Interviewer: What surface does the binder cover on our target, a cupin domain-containing protein?

Designer: The binder, a nanobody, covers a strand and loop near the target's N-terminus, a neighboring loop, and a helical stretch near the C-terminus. All structures and binding effects here are computed, not measured.

Interviewer: Here is the target sequence: MENKLCCLNLNDMACIPMLPGAKARFIHSKNMSLVYWDFEAGAGMTEHTHPHEQILNLLEGSFEMNVGGHTLRLEAGAVLVIPPHVPHSGKALTACRALDVFYPVREDFQNLQAEYELQVKGRG

And here is the starting nanobody: QVQLQESGGGLVQAGGSLRLSCAASGSISRILNMGWYRQAPGKQREFVAISIGSYLEYAGSVKGRFTISRDNAKNTVYLQMNSLEPEDTAVYYCNVIYRDRDYWGQGTQVTVSA

A model of the two together, with the target as the first chain:
Amino acid sequence: MENKLCCLNLNDMACIPMLPGAKARFIHSKNMSLVYWDFEAGAGMTEHTHPHEQILNLLEGSFEMNVGGHTLRLEAGAVLVIPPHVPHSGKALTACRALDVFYPVREDFQNLQAEYELQVKGRG
Amino acid sequence: QVQLQESGGGLVQAGGSLRLSCAASGSISRILNMGWYRQAPGKQREFVAISIGSYLEYAGSVKGRFTISRDNAKNTVYLQMNSLEPEDTAVYYCNVIYRDRDYWGQGTQVTVSA
Repeated sequence: MENKLCCLNLNDMACIPMLPGAKARFIHSKNMSLVYWDFEAGAGMTEHTHPHEQILNLLEGSFEMNVGGHTLRLEAGAVLVIPPHVPHSGKALTACRALDVFYPVREDFQNLQAEYELQVKGRG
Repeated sequence: QVQLQESGGGLVQAGGSLRLSCAASGSISRILNMGWYRQAPGKQREFVAISIGSYLEYAGSVKGRFTISRDNAKNTVYLQMNSLEPEDTAVYYCNVIYRDRDYWGQGTQVTVSA
């Protein structure tokens, strides 16, 4: 991954289905990963940890987070900083749009995106 | 279309193990998103585990006890369930996302007795 000028438009990117009701667009720089989420009401992610620092930005809707044993209800405009290794989970209370920012880059998401692109090309 | 067939359910005592299988068939290529959900009587269907290619995710309640795996050549996903508890009693459903559509199996019953 080279440091080059890159301009993208989310409207031109395919959403990758992750779970029923949850889809994502992935953008990776050399050092960081961004994930733009579309959630239906009731969709979300189970509790997990990772070494990456995460900044969750809730862009639309209402979202319930459990972070480090605390339950937080987020509304649009909320920004939540999640330190490395802190357990967290979440559930959309309404349809939601969110942006997760990760440092360092999420290699697991890079691999997932690459595998998805191969599947789409195999469709023909 | 995609047809899903679950198997491997049954009755087991607490502390026991079961292995679920779900085979996808039809005019299909490799399936990337394969997973497991479950529904206990009177409750909503809940997430158990998913494989998106090499990316794996588990519900907190089963992490460490359940393992999802897959055989890509057979378009088959497995759920190894160890240290089963009565709370794991449910109908387990296979889920596949293929060409942006959700497909669900008919379910296989898992019953864990005390």

Numbering runs sequentially along each chain, without an antibody scheme. The first step is S54F, in the binder's CDR2. What does the serine touch, and what happens?

Designer: Its backbone hydrogen-bonds to target Glu115. The replacement is predicted to destabilize the complex greatly, so Ser54 stays. No reliable binding arrangement emerges, so I can only infer that a bulky ring suits this polar spot poorly.

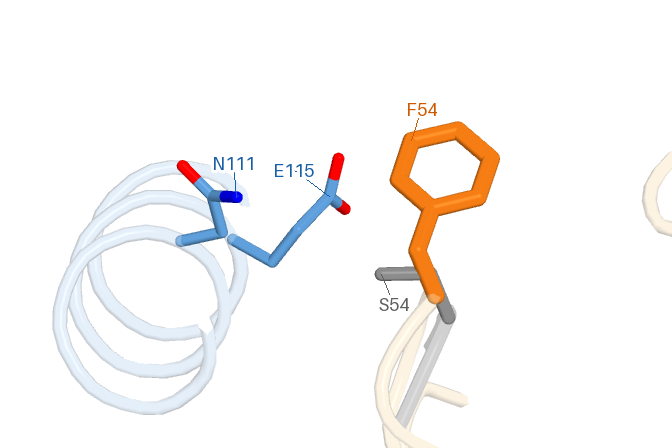
S54F beside target Asn111 and Glu115, with the old side chain gray, the new one orange and target residues blue. The close-ups each come from a single predicted structure, whose polar contacts are dashed; the description keeps to bonds found in a majority of the models.

Interviewer: What about N33M, in CDR1?

Designer: Binder Asn33 hydrogen-bonds to the backbone of target Pro17. Methionine is predicted to destabilize the complex severely and is dropped. Its contacts are uncertain, but it lacks the amide that makes that bond, which may explain the loss.

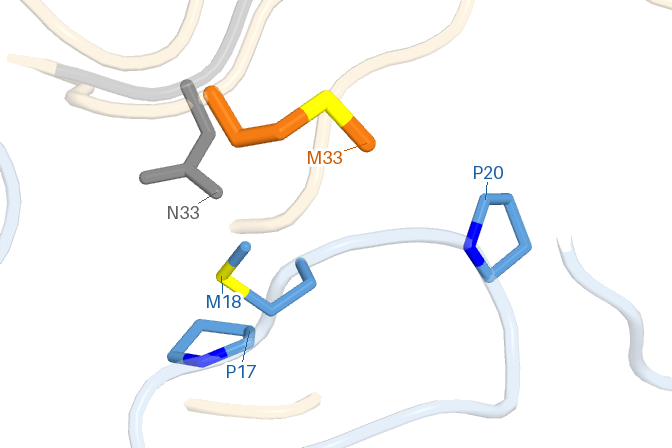
N33M with target Pro17, Met18 and Pro20.

Interviewer: In CDR3, Tyr98 has no consistent contact with the target. What does Y98L do?

Designer: Predicted stability is essentially unchanged, and tyrosine stays. The leucine only grazes target Gln119 and Arg123, so neither side chain seems to contribute much.

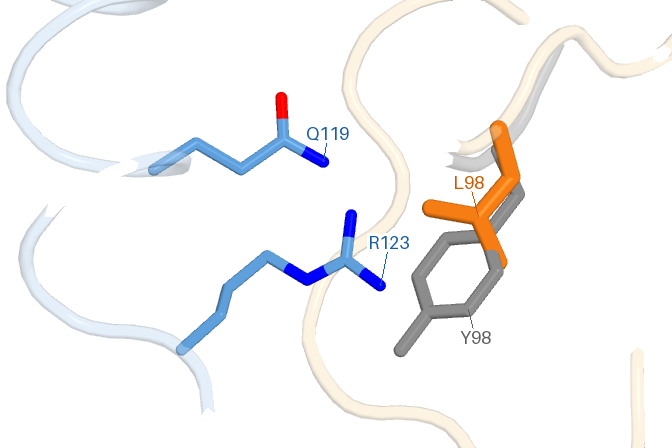
Y98L with target Gln119 and Arg123.

Interviewer: How does N33F fare, replacing the asparagine bonded to target Pro17?

Designer: It is predicted to destabilize the complex, so Asn33 remains. The binder cannot be placed with confidence. Neither phenylalanine nor methionine has a side chain that donates a hydrogen bond, suggesting that this stretch of target backbone needs a polar partner.

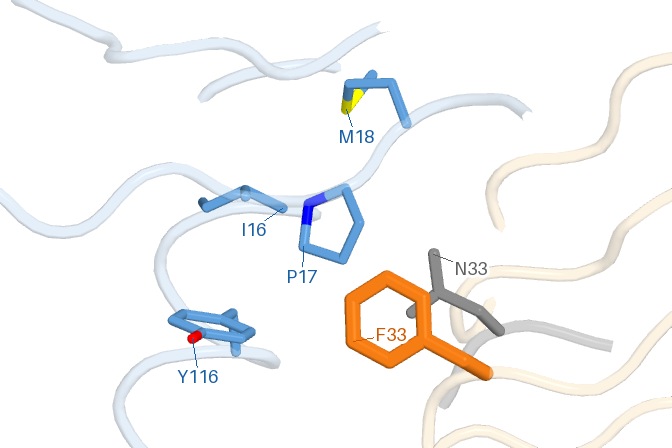
N33F with target Ile16, Pro17, Met18 and Tyr116.

Interviewer: And G53R, in CDR2?

Designer: Binder Gly53 just brushes target Glu115. A large destabilization is predicted, and glycine stays. Arginine might seem a natural partner for glutamate, but no dependable arrangement appears. There may be too little room, or the loop may need glycine's unusual backbone freedom.

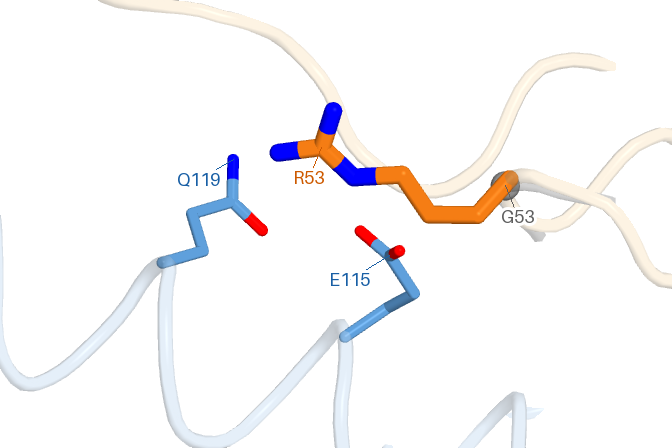
G53R with target Glu115 and Gln119.

Interviewer: Leu32 in CDR1 rests against target Glu115 and Tyr116. What happens with L32P?

Designer: Proline is predicted to destabilize the complex sharply and is not kept. The new contacts are unresolved. Proline restricts the backbone and has less reach than leucine, so it could both distort the loop and lose touch with the target helix.

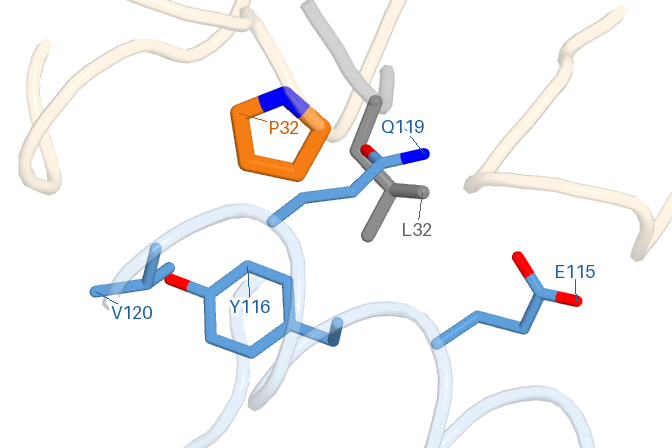
L32P with target Glu115, Tyr116, Gln119 and Val120.

Interviewer: What comes of I52F?

Designer: Ile52 in CDR2 lies against target Met18 and Leu112, bridging strand and helix. The replacement is predicted to destabilize the complex, so isoleucine remains. Without a trustworthy structure, my guess is that a larger, flat ring fits poorly between those residues, despite being hydrophobic.

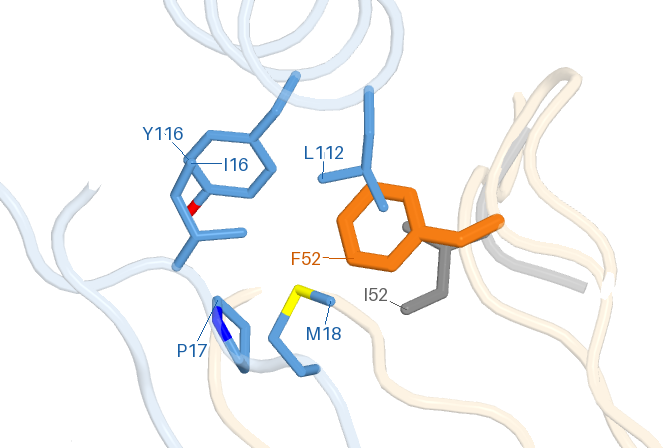
I52F with target Ile16, Pro17, Met18, Leu112 and Tyr116.

Interviewer: Nearby in CDR2, Ile50 sits against target Leu19. What about I50V?

Designer: Valine is predicted to stabilize the complex, and this becomes the best design so far. Val50 still meets Leu19, so the contact alone doesn't explain the gain. Valine keeps the branched shape with one carbon fewer, perhaps letting the target strand settle more comfortably.

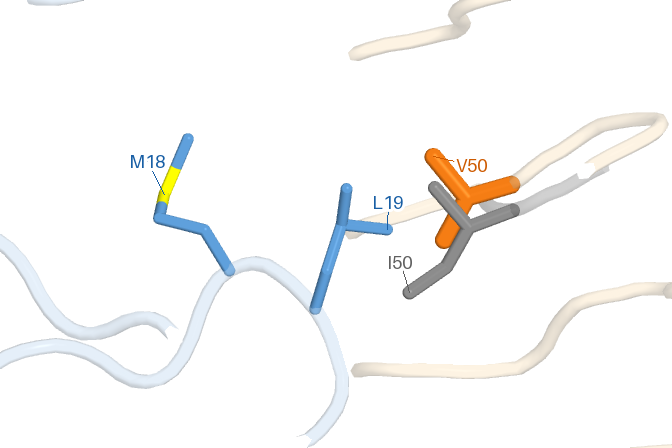
I50V with target Met18 and Leu19.

Interviewer: With Val50 carried forward, the next step is I97L. What happens there?

Designer: In this design, Ile97 of CDR3 nestles against target Pro17, Leu19 and Pro20. Leucine is predicted to destabilize the complex greatly and is discarded. No convincing binding arrangement remains. The two side chains are isomers, so the position of the branch probably matters against this contoured surface.

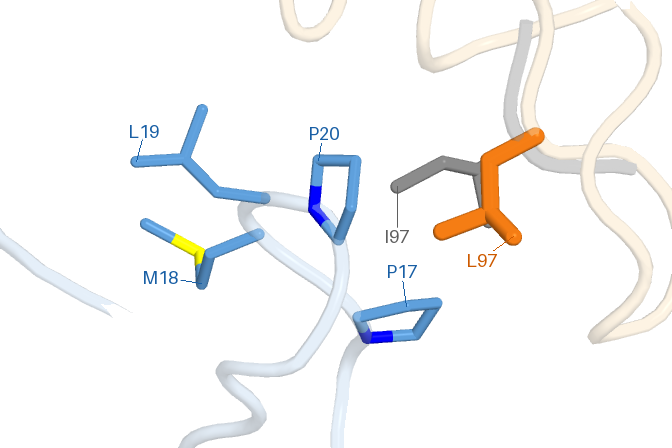
I97L with target Pro17, Met18, Leu19 and Pro20.

Interviewer: How about Y58L, in CDR2?

Designer: In the best design so far, Tyr58 only skims target Thr46 and Glu47. The complex is predicted to be about as stable with leucine, so tyrosine stays. Leu58 skims the same residues, suggesting that the ring adds little.

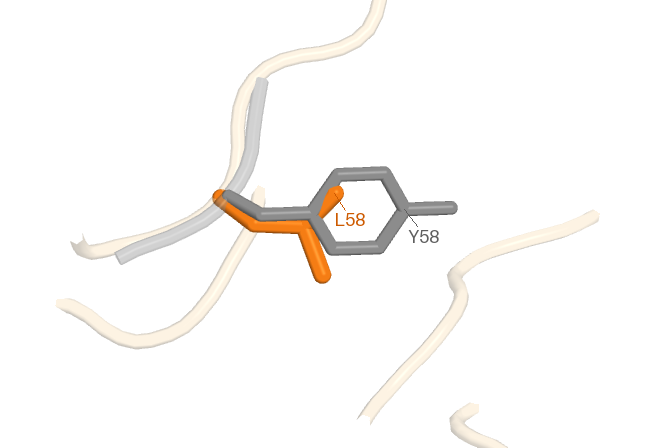
Y58L, with no target residue near enough to be drawn.

Interviewer: Binder Leu32 now leans mainly on target Tyr116. What does L32Y do?

Designer: It is predicted to destabilize the complex and is set aside. Yet Tyr32 hydrogen-bonds to the backbone of target Leu112 and Tyr116, and lies against Glu115, Tyr116 and Gln119. Those contacts don't explain the loss. Accommodating a rigid ring and burying its hydroxyl may cost more than the bonds return.

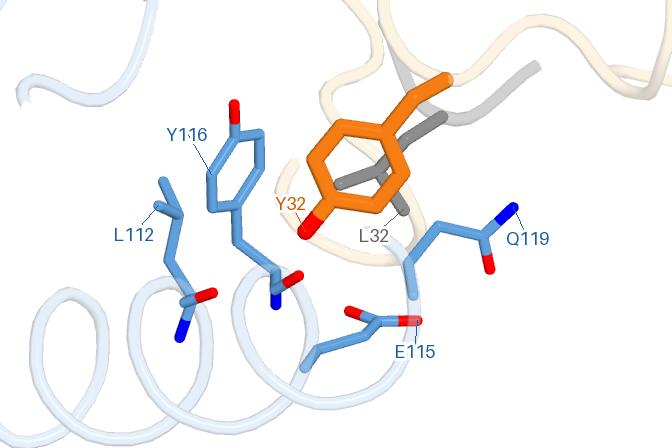
L32Y with target Leu112, Glu115, Tyr116 and Gln119.

Interviewer: And D102Y, in CDR3?

Designer: Binder Asp102 rests on target Pro20. The replacement leaves predicted stability about the same, and aspartate stays. Tyr102 keeps that contact and hydrogen-bonds to the backbone of target Gly21, but binder Ile97 loses its contact with Pro20. The gain and loss may cancel.

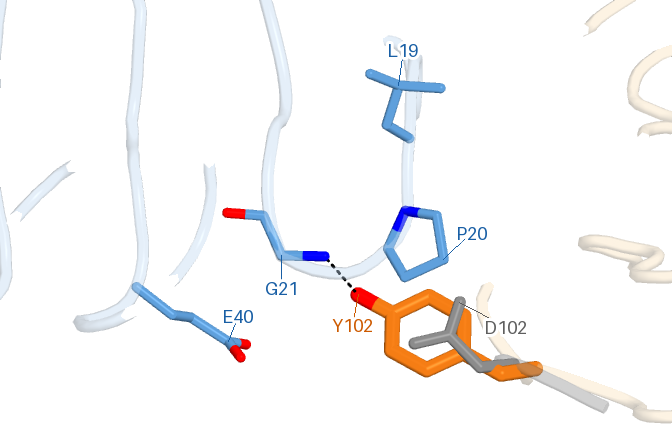
D102Y with target Leu19, Pro20, Gly21 and Glu40.

Interviewer: What about G53D, where the binder's glycine lightly touches target Glu115?

Designer: Aspartate is predicted to destabilize the complex severely, so Gly53 remains. The binder's placement is uncertain. Repulsion from Glu115 could contribute, but positively charged arginine also fares badly, which points toward crowding or backbone shape.

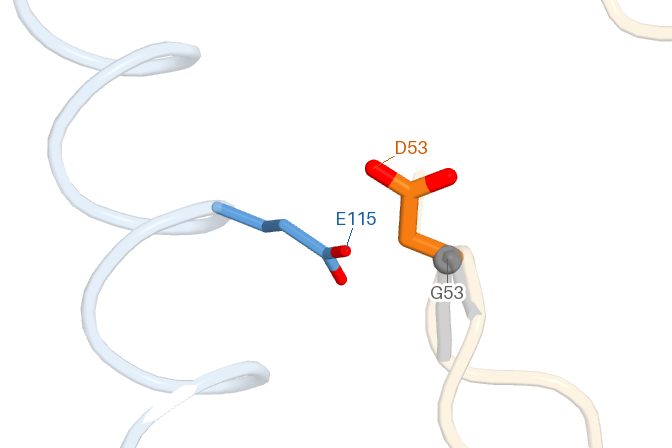
G53D with target Glu115.

Interviewer: How does L32M turn out, replacing the leucine against target Tyr116?

Designer: It is predicted to stabilize the complex, and it joins Val50 in the best design so far. Met32 contacts target Leu112, Glu115 and Tyr116. Elsewhere, binder Arg30 gains packing against target Gln119, and binder Glu57 against target Thr46. A flexible, unbranched, nonpolar chain probably follows the helix surface better than leucine, proline or tyrosine can.

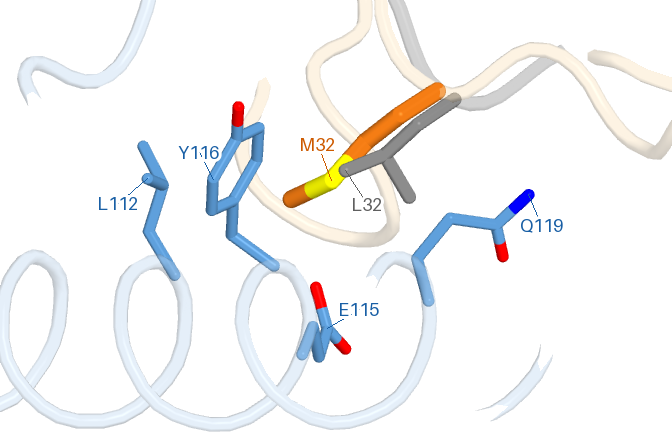
L32M with target Leu112, Glu115, Tyr116 and Gln119.

Interviewer: From that design comes M32K, replacing the methionine against target Leu112, Glu115 and Tyr116. What follows?

Designer: The prediction is a strong destabilization, so Met32 stays. Lys32 lies against target Tyr116 and Gln119, giving up Leu112 and Glu115, and binder Arg30 loses both its backbone hydrogen bond and its packing with Gln119. Lysine is flexible too, but its charged tip is probably unwelcome beside Leu112.

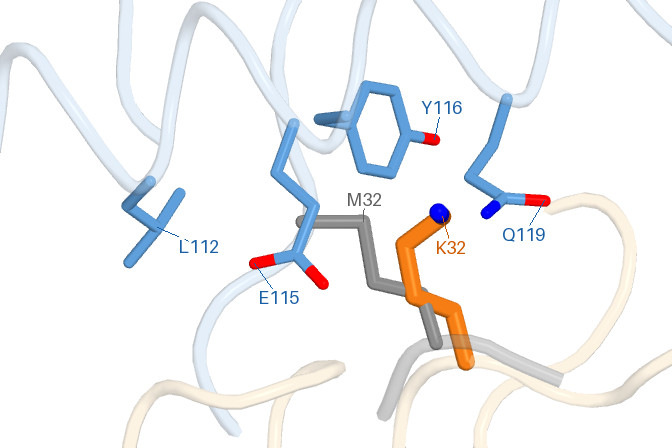
M32K with target Leu112, Glu115, Tyr116 and Gln119.

Interviewer: What happens with G53H?

Designer: Binder Gly53 still only brushes target Glu115. Histidine is predicted to destabilize the complex greatly and is dropped. It presses against Glu115 and hydrogen-bonds to target Gln119, while binder Met32 and Arg30 lose their respective packing on those residues. A side chain here seems to displace its neighbors, which could also account for arginine and aspartate.

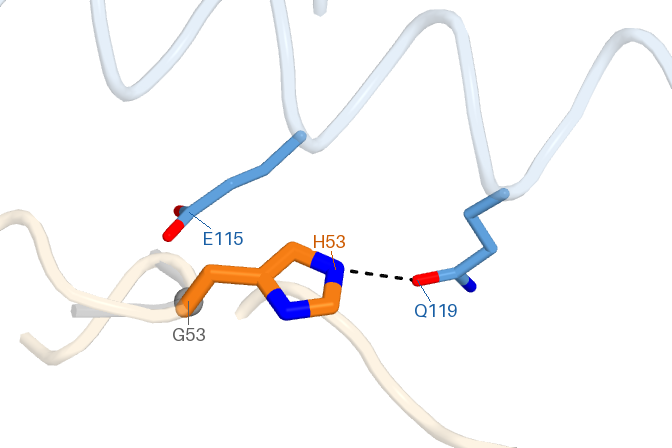
G53H with target Glu115 and Gln119.

Interviewer: Ser29 in CDR1 makes no lasting contact with the target. What does S29D do?

Designer: It is predicted to make no appreciable difference to stability, so serine stays. Asp29 does form a salt bridge with target Arg123. If that pair is exposed to water, its attraction may only just repay the cost of partly dehydrating and ordering the side chains.

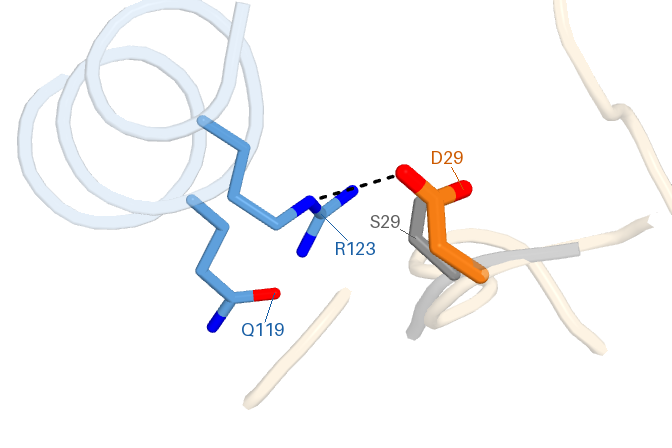
S29D with target Gln119 and Arg123.

Interviewer: And Y58L, now with Met32 present?

Designer: Binder Tyr58 again has only glancing contact with target Thr46 and Glu47. Predicted stability holds roughly level, and the replacement is not kept. Leucine touches both just as lightly, while binder Arg30 loses its packing against target Gln119, apparently at little cost.

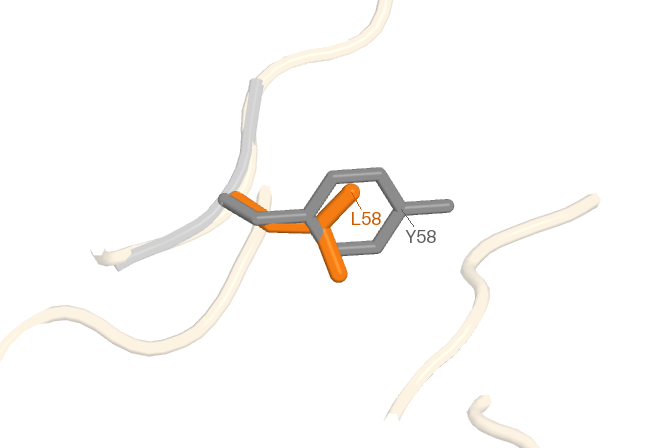
Y58L, with no target residue within drawing distance.

Interviewer: Which design comes out best overall?

Designer: The one carrying I50V+L32M. Its complex is predicted to be far more stable than the starting one, although the modelled interface is only moderately certain.

Its sequence is: QVQLQESGGGLVQAGGSLRLSCAASGSISRIMNMGWYRQAPGKQREFVAVSIGSYLEYAGSVKGRFTISRDNAKNTVYLQMNSLEPEDTAVYYCNVIYRDRDYWGQGTQVTVSA

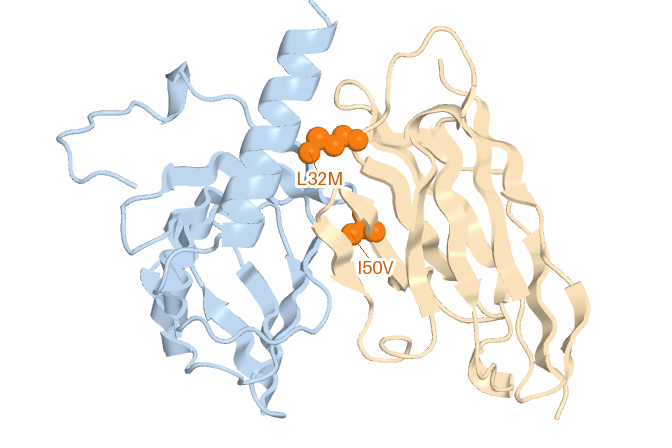
The whole final complex, with the target pale blue, the binder pale orange and the side chains of I50V+L32M as orange spheres.

Interviewer: So what does this target want from a binder?

Designer: The predictions favor closely fitted nonpolar side chains, supported by well-placed hydrogen bonds. Along target Pro17 to Pro20, they favor a small branched valine at binder position 50, isoleucine at 97, and an asparagine at 33 that bonds to the backbone of Pro17 and Met18. Binder Tyr37, Asp102 and Trp104 surround target Pro20, binder Phe47 meets target Leu19 and Thr46, and binder Glu57 bonds to target His48. Of those supporting residues, only Asp102 is varied.

Along the target's helical stretch, they favor flexible, uncharged methionine at binder position 32, isoleucine at 52, glycine at 53, and a small polar serine at 54 bonding to target Glu115. Binder Tyr55 covers target Asp108, Phe109 and Leu112, and binder Arg30 holds target Gln119, though neither is tested by replacement.

They argue against aromatic rings at binder positions 32, 52 and 54, proline or lysine at 32, nonpolar replacements at 33, a side chain at 53, and shifted branching at 97. The replacements at 29, 58, 98 and 102 change little. An added hydrogen bond or salt bridge is not enough here, since the predicted gains come from modest adjustments to the shape of nonpolar side chains already at the interface.